# Side-chain substitutions in a minibinder against a stress-response barrel protein

The target was a stress-response A/B barrel domain-containing protein from Actinomycetes, or possibly one domain of it.

Target sequence: MMIQHTVCFTLVHPTGSDAERDFLTTAAAVLPNVPGVTGFRIARQVGSQSDLRWQFSMDFPDSATYAAYDAHPDHRGFVESRWIAEVSSFTEFDFEPYDGAAA

Starting binder, 86 residues: GLEEILDGFERLVDRVAADPELVEAAKEEALEFYRRFWDLAEAEIEAGDYEGEELRRLQRRFHQLMSIFMPLAAAHREEQRRLAQQ

In silico complex, binder last:
Amino acid sequence: MMIQHTVCFTLVHPTGSDAERDFLTTAAAVLPNVPGVTGFRIARQVGSQSDLRWQFSMDFPDSATYAAYDAHPDHRGFVESRWIAEVSSFTEFDFEPYDGAAA
Amino acid sequence: GLEEILDGFERLVDRVAADPELVEAAKEEALEFYRRFWDLAEAEIEAGDYEGEELRRLQRRFHQLMSIFMPLAAAHREEQRRLAQQ
């Protein structure tokens, strides 16, 4: 079953800073190239519902491929060298397609 | 196995949540739990030893623990920065 993995987060960096841009640029260079990732997107929050300023979103064909992404050396490298130090708060949403409304 | 690593990480996170002064001492330990978990998970995925549902459950649990720990560490860093400025 396909999984849409979404993470909303805030960085320790000032809004508009070079460090903020560098983090996002590095993520875009690394994460979409991990095997199984499709539909990788970065979005900025324009609402006021929370302080979570950024969103990554990506798709996996199944939960095994998602788990392999999590364990992949390139993803782990990004988490260890960038994510843990630079993200101050995050919330994740993992979704599967819903077919029941078609009834 | 993976469950024991998660149990250990959960205990660390619970201790830091109860006493945020512990976060500096806990940072290297948390990183060690991260490495141990994904080293083993990667090996088991390569060997074909996991069902998708079980792996997803363990993956989700690890993500939840990280989502609790990282804000505590970030908040502690900010407080230390403030106190250093008098």
């Amino acid at each position: 079953m396909m999984i849409q993995h979404t993470v909303c987060f805030t960085l320790v960096h000032p809004t508009g800073s070079d460090a903020e841009r560098d983090f996002l640029t590095t993520a875009a260079a690394v994460l979409p190239n991990v095997p199984g990732v499709t539909g990788f997107r970065i979005a900025r929050q324009v609402g006021s519902q929370s302080d979570l300023r950024w969103q990554f979103s990506m798709d996996f064909p199944d939960s095994a491929t998602y788990a392999a992404y999590d364990a992949h050396p390139d993803h782990r490298g990004f988490v260890e060298s960038r994510w843990i130090a630079e993200v101050s708060s995050f919330t994740e949403f993992d979704f599967e397609p819903y077919d029941g409304a078609a009834a | 196995g993976l469950e024991e690593i998660l149990d250990g990480f959960e205990r660390l996170v619970d201790r830091v949540a109860a006493d945020p002064e512990l976060v500096e001492a806990a940072k290297e330990e948390a990183l060690e739990f991260y490495r141990r978990f994904w080293d083993l998970a990667e090996a088991e995925i390569e060997a074909g030893d996991y069902e998708g549902e079980e792996l997803r459950r363990l993956q989700r649990r690890f993500h939840q623990l990280m989502s609790i720990f990282m804000p505590l560490a970030a908040a502690h860093r900010e407080e230390q920065r403030r106190l250093a400025q008098q």

All structures and effects on binding described here were computed rather than measured.

## Helices 2 and 3 of the binder

With R35N/Q59L engineered into the binder, the target was predicted to find it a much looser partner. On helix 2, N35 replaced a salt bridge to target E80 with hydrogen bonds to target R76 and E80. On helix 3, leucine could not make the hydrogen bonds that Q59 had formed with target D70 and the backbone of target Y66. Either loss could have contributed.

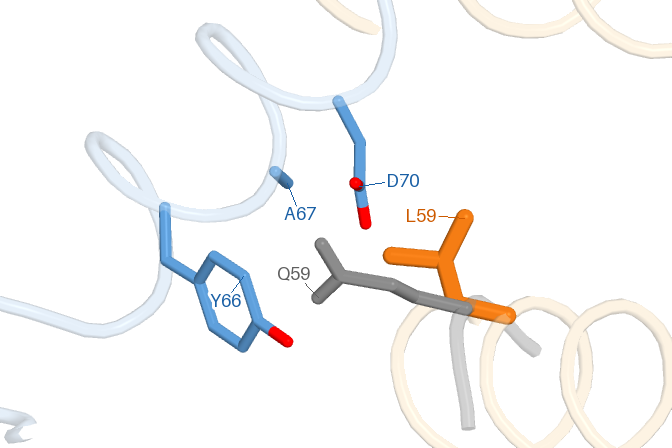
Q59L beside target Y66, A67 and D70, with the old side chain gray, the new one orange and target residues blue. Throughout, dashed lines are the polar contacts of just the one model drawn; the description keeps to bonds found in a majority of the models.

Per the model, binding after L55F/P71L/R77F moved neither up nor down relative to the parent sequence, still the starting design. These helix 3 substitutions altered little locally: F55 rested on target A67 as leucine had, position 71 still grazed target S88 and S89, and F77 lost only marginal contacts. They were not kept.

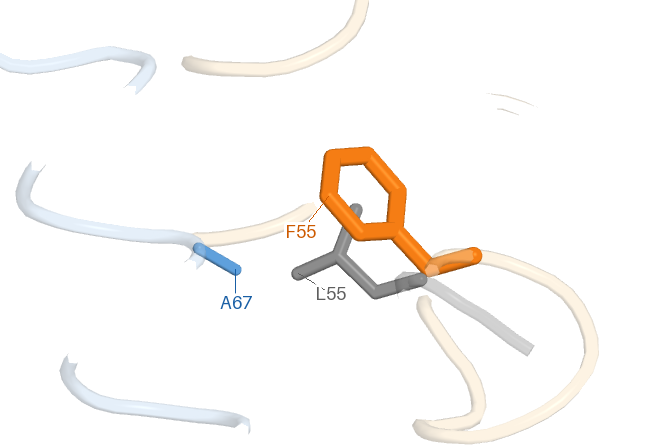
L55F beside target A67.

M70Q versus the parent sequence gave the predicted advantage to the parent. Methionine on helix 3 had nestled against target W83, I84, V87 and F90. Glutamine kept the F90 contact and hydrogen-bonded to W83 and V87, which in this setting apparently did not repay the lost nonpolar packing.

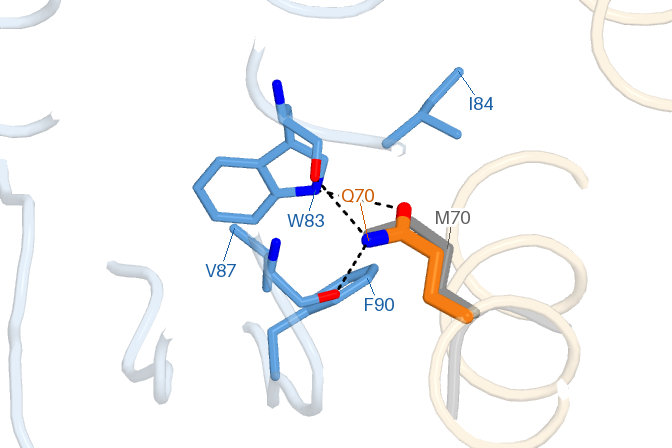
M70Q among target W83, I84, V87 and F90.

The model suggested that L31N left affinity lower than before. Leucine on helix 2 had leaned on target E80, whereas asparagine only brushed target I84. The salt bridge from binder R35 to E80 also disappeared, so leucine may have helped seat this stretch of helix.

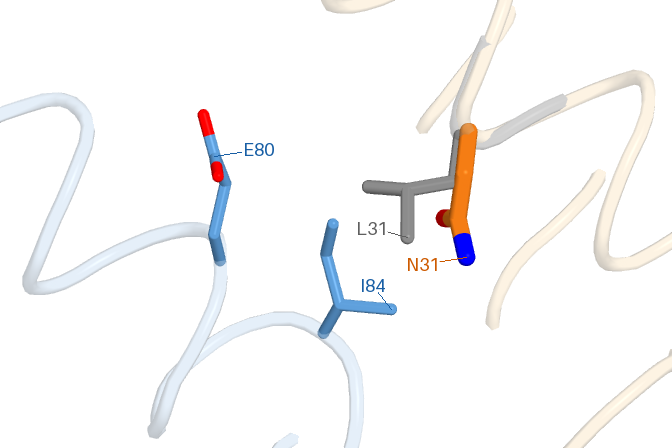
L31N near target E80 and I84.

It seemed that W38K/M66Y left predicted affinity lower. Binder W38 had covered target D70, A71 and R76; lysine formed a salt bridge with D70 but let go of A71. At binder position 66, tyrosine kept methionine's contact with target I84 but not with F90. The cost could not be assigned to either substitution alone.

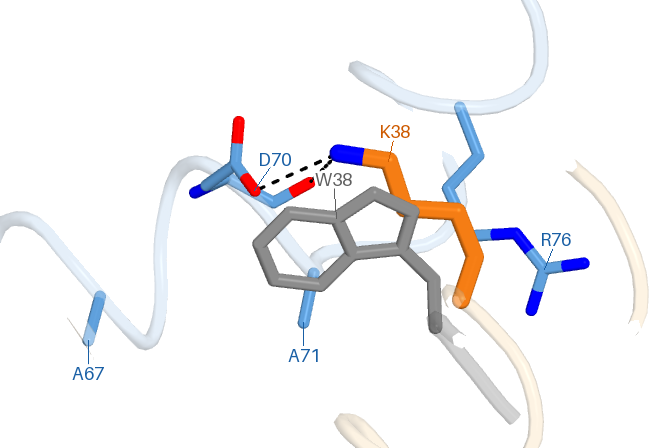
W38K with target A67, D70, A71 and R76.

## The connecting loop and helix 3

With G52A built in, the target was expected to find the binder a tighter partner. Glycine, at the start of helix 3, had only skimmed target S63, and alanine made no lasting contact, so the contacts did not explain the gain. Alanine favors helices and may have steadied this one. The variant became the parent sequence.

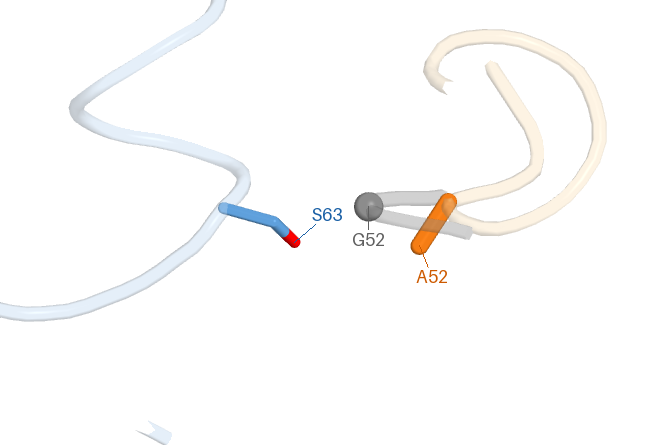
G52A near target S63.

Modelled binding after Y50V/R77F moved sharply downward from the new parent. Loop residue Y50 lost a faint contact with target A64, and F77 could not keep the hydrogen bond that R77 now made to the backbone of target A85. R77F had been tolerated earlier, which cast suspicion on Y50V, although that earlier parent had lacked the hydrogen bond.

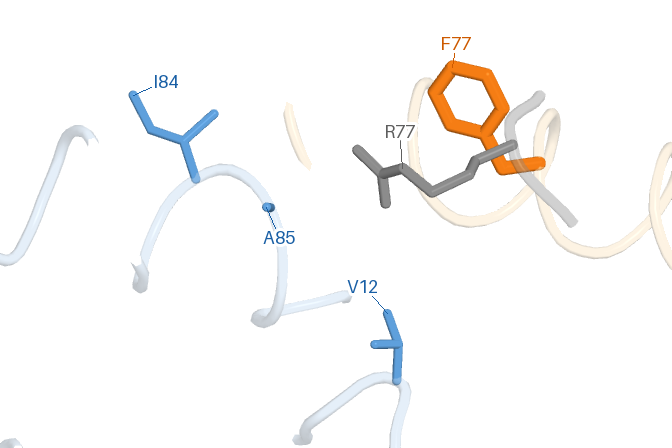
R77F with target V12, I84 and A85.

E51D/M70Q/A73V versus the parent sequence gave the computed advantage to the variant, and all three substitutions were carried forward. Binder positions 51 and 73 had no stable target contact before or after. Q70 traded most of methionine's packing for a hydrogen bond to the backbone of target V87, while binder A52 settled onto target S63 and A64. Since M70Q alone had fared worse, the accompanying substitutions or the earlier G52A presumably offset its cost or changed its fit.

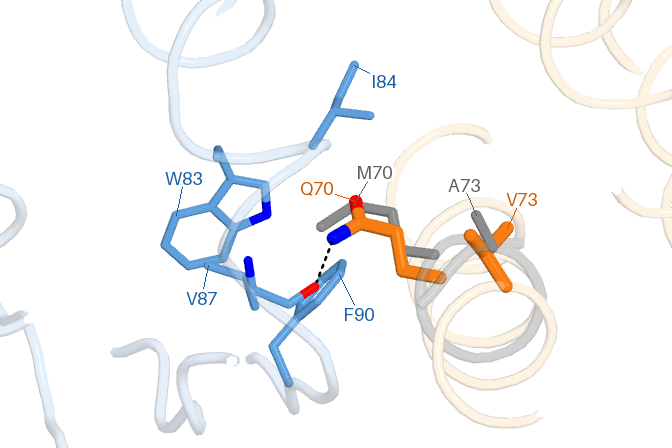
M70Q and A73V with target W83, I84, V87 and F90.

## Around target R76

The model suggested that W38G/E44V left affinity higher than before, and this variant became the parent sequence. Glycine gave up tryptophan's packing but retained a backbone hydrogen bond to target R76, while position 44 stayed out of contact. Binder R35 gained its own backbone bond to R76 and packed against target E80. Removing the bulky ring may have let helix 2 sit closer, but neither substitution was tested alone.

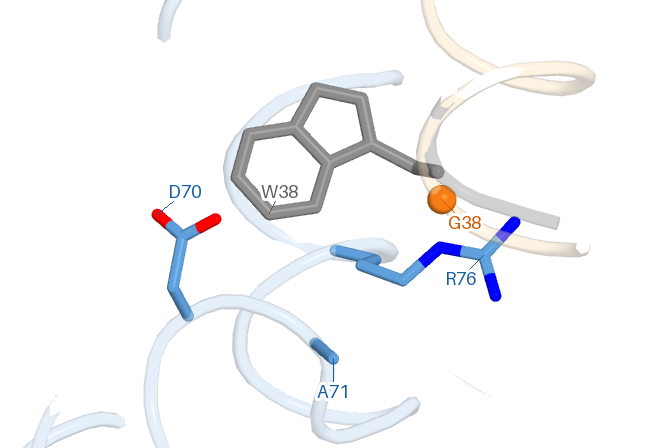
W38G with target D70, A71 and R76.

R35E appeared to leave predicted affinity where it was, and was not adopted. Glutamate lost the packing and salt bridge with target E80 but preserved the backbone hydrogen bond to target R76. The salt bridge thus looked dispensable here, hinting that Q59L had been the costlier half of R35N/Q59L.

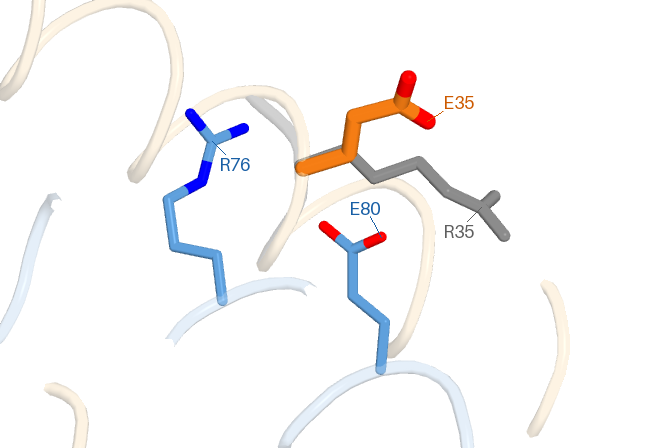
R35E beside target R76 and E80.

With D39Y introduced, the target was predicted to find the binder an essentially unchanged partner. Aspartate's salt bridge to target R76 gave way to a glancing contact, and the backbone bonds from binder R35 and G38 were lost too. Renewed packing of binder L31 on target E80 may have compensated. The parent sequence stayed.

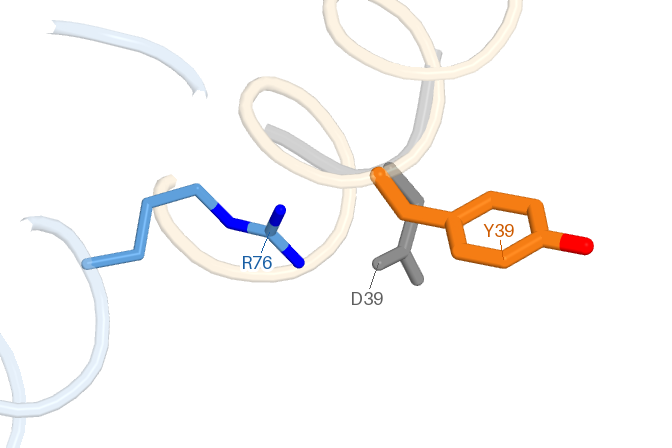
D39Y beside target R76.

Per the model, binding after Y34H/D39G/E42K fell far below that of the parent sequence. Binder Y34 had lain across target R76, V79, E80 and I84, while binder D39 and E42 both paired with R76. The variant could not be placed reliably on the target, so its contacts were unknown. Shrinking the ring, removing both acids and putting lysine near an arginine were all plausible causes.

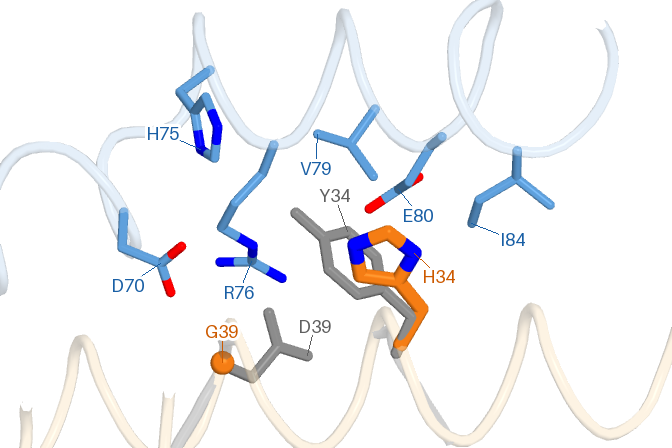
Y34H and D39G, with the variant laid onto the parent's pose, near target D70, H75, R76, V79, E80 and I84.

## Along the target's strand and helices

P71A versus the parent sequence was a predicted tie, and the parent was retained. Binder P71 had lightly touched S88 and S89 on the target's strand, and alanine just reached S88. Replacing a proline often helps a helix, but no benefit showed at this peripheral site.

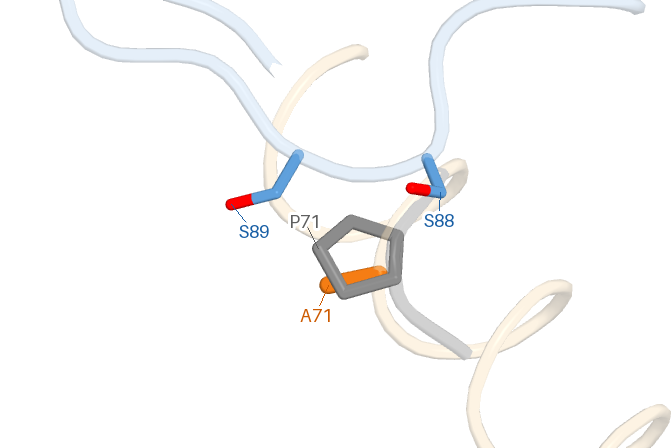
P71A near target S88 and S89.

The model suggested that D39W/A41Y left affinity much lower than before. Binder Y41 gained packing on target A71, but W39 lost the salt bridge to target R76, and both backbone bonds to that arginine vanished. D39Y had tolerated those same losses, so bulk at position 41, or two large rings on nearby positions, was a likelier cause.

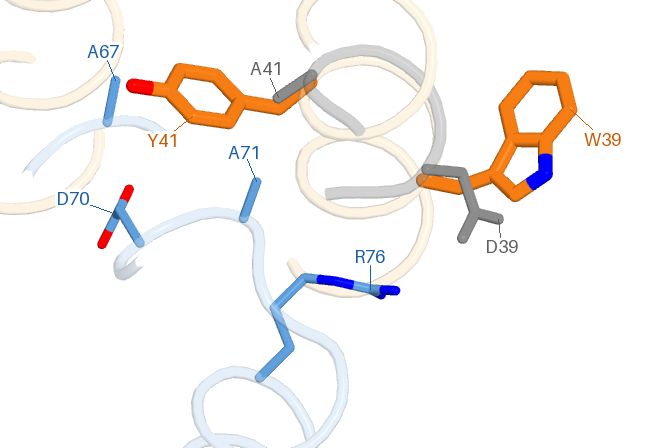
A41Y and D39W with target A67, D70, A71 and R76.

It seemed that Y34D/Y50L/Q59H left computed affinity far lower. D34 replaced a broadly packed ring with a negative charge close to target E80, a probable repulsion, and binder R35 lost its hold on target R76 and E80. H59 lacked glutamine's hydrogen bonds to target A67 and D70, and L50 lost a slight contact with target A64. Their separate effects were unresolved.

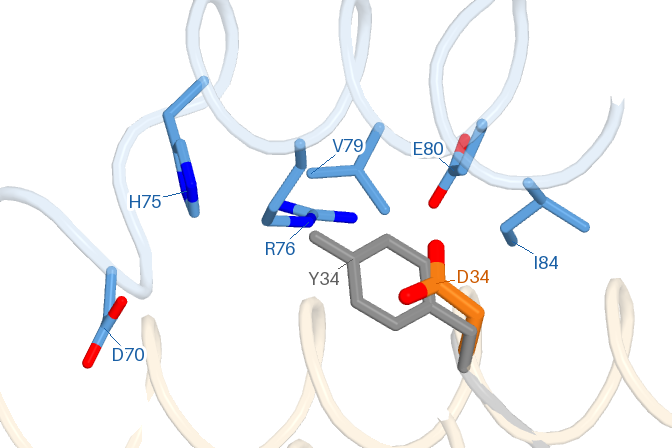
Y34D among target D70, H75, R76, V79, E80 and I84.

With S67E/Q70R engineered in, the target was expected to find the binder a looser partner. Both helix 3 positions still lay against target F90. However, R70 hydrogen-bonded to the backbone of target S88 instead of W83 and V87, and no longer packed against target I84. Arginine may have been too long for the site, though the new charge at position 67 could also have mattered.

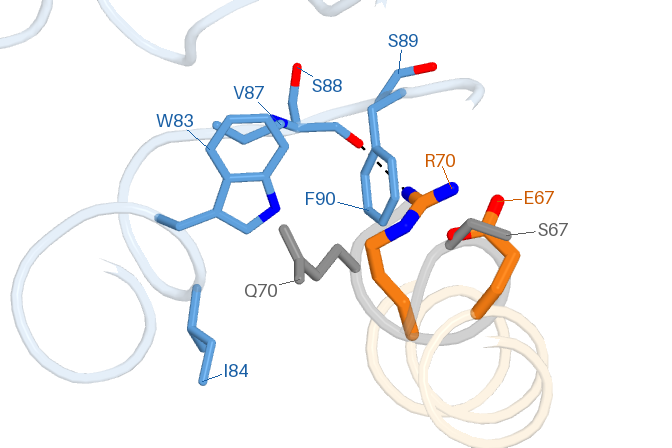
Q70R and S67E with target W83, I84, V87, S88, S89 and F90.

Modelled binding after Y34N/A41F/I45G dropped steeply from the parent sequence. N34 hydrogen-bonded to target E80 and touched I84 but no longer reached R76 or V79. F41 pressed on target A71, and G45 gave up light contacts while possibly loosening helix 2. The variant repeated two features of earlier large losses, a replaced Y34 and a ring at position 41, without isolating either.

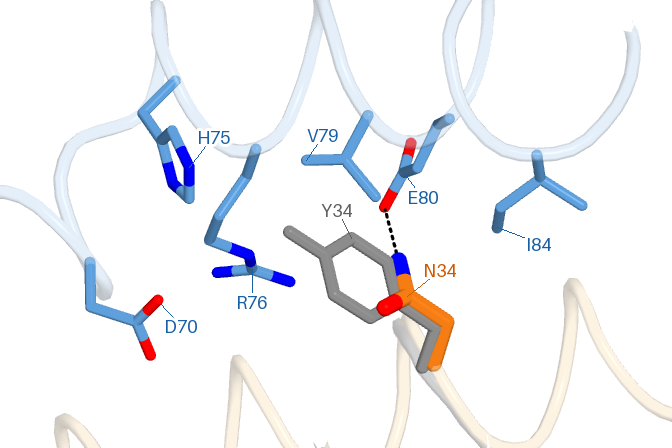
Y34N among target D70, H75, R76, V79, E80 and I84.

## The interface as a whole

The best design carried W38G/E44V/E51D/G52A/M70Q/A73V. It was predicted to bind far better than the starting design, with a confidently modelled interface.

Final sequence: GLEEILDGFERLVDRVAADPELVEAAKEEALEFYRRFGDLAEAVIEAGDYDAEELRRLQRRFHQLMSIFQPLVAAHREEQRRLAQQ

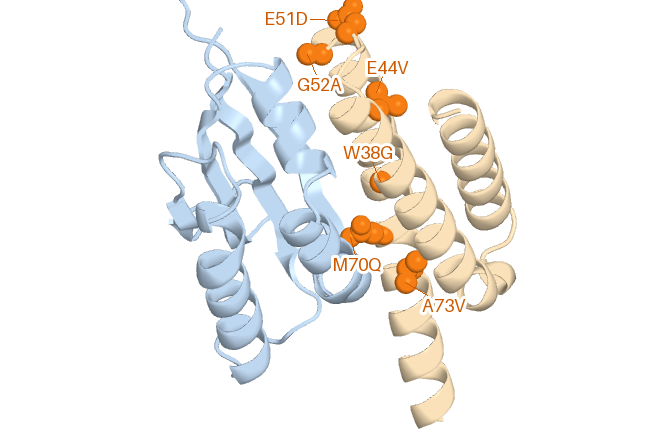
The final complex, with the target pale blue, the binder pale orange and side chains that differ from the start as orange spheres.

On binder helix 2, the predictions favored leucine at 31 and tyrosine at 34 against the target helix spanning R76 to I84. They also favored glycine at 38, tested only with valine at 44. Acids at 39 and 42 paired with target R76, although the salt bridge from 39, like that from binder R35 to target E80, could be given up individually.

On helix 3, they favored alanine at 52, hydrogen-bonding glutamine at 59 facing target D70, and methionine at 66 against target I84 and F90. Binder H63 bonded to target D70 and E92 but was never varied. Position 70 suited methionine in the starting design, and glutamine only alongside other substitutions.

The predictions disfavored asparagine at 31 and, on the evidence of combined substitutions, smaller polar or acidic residues at 34, aromatic bulk at 41, aliphatic replacements for Y50, loss of Q59, and positive charges at 38, 42 or 70.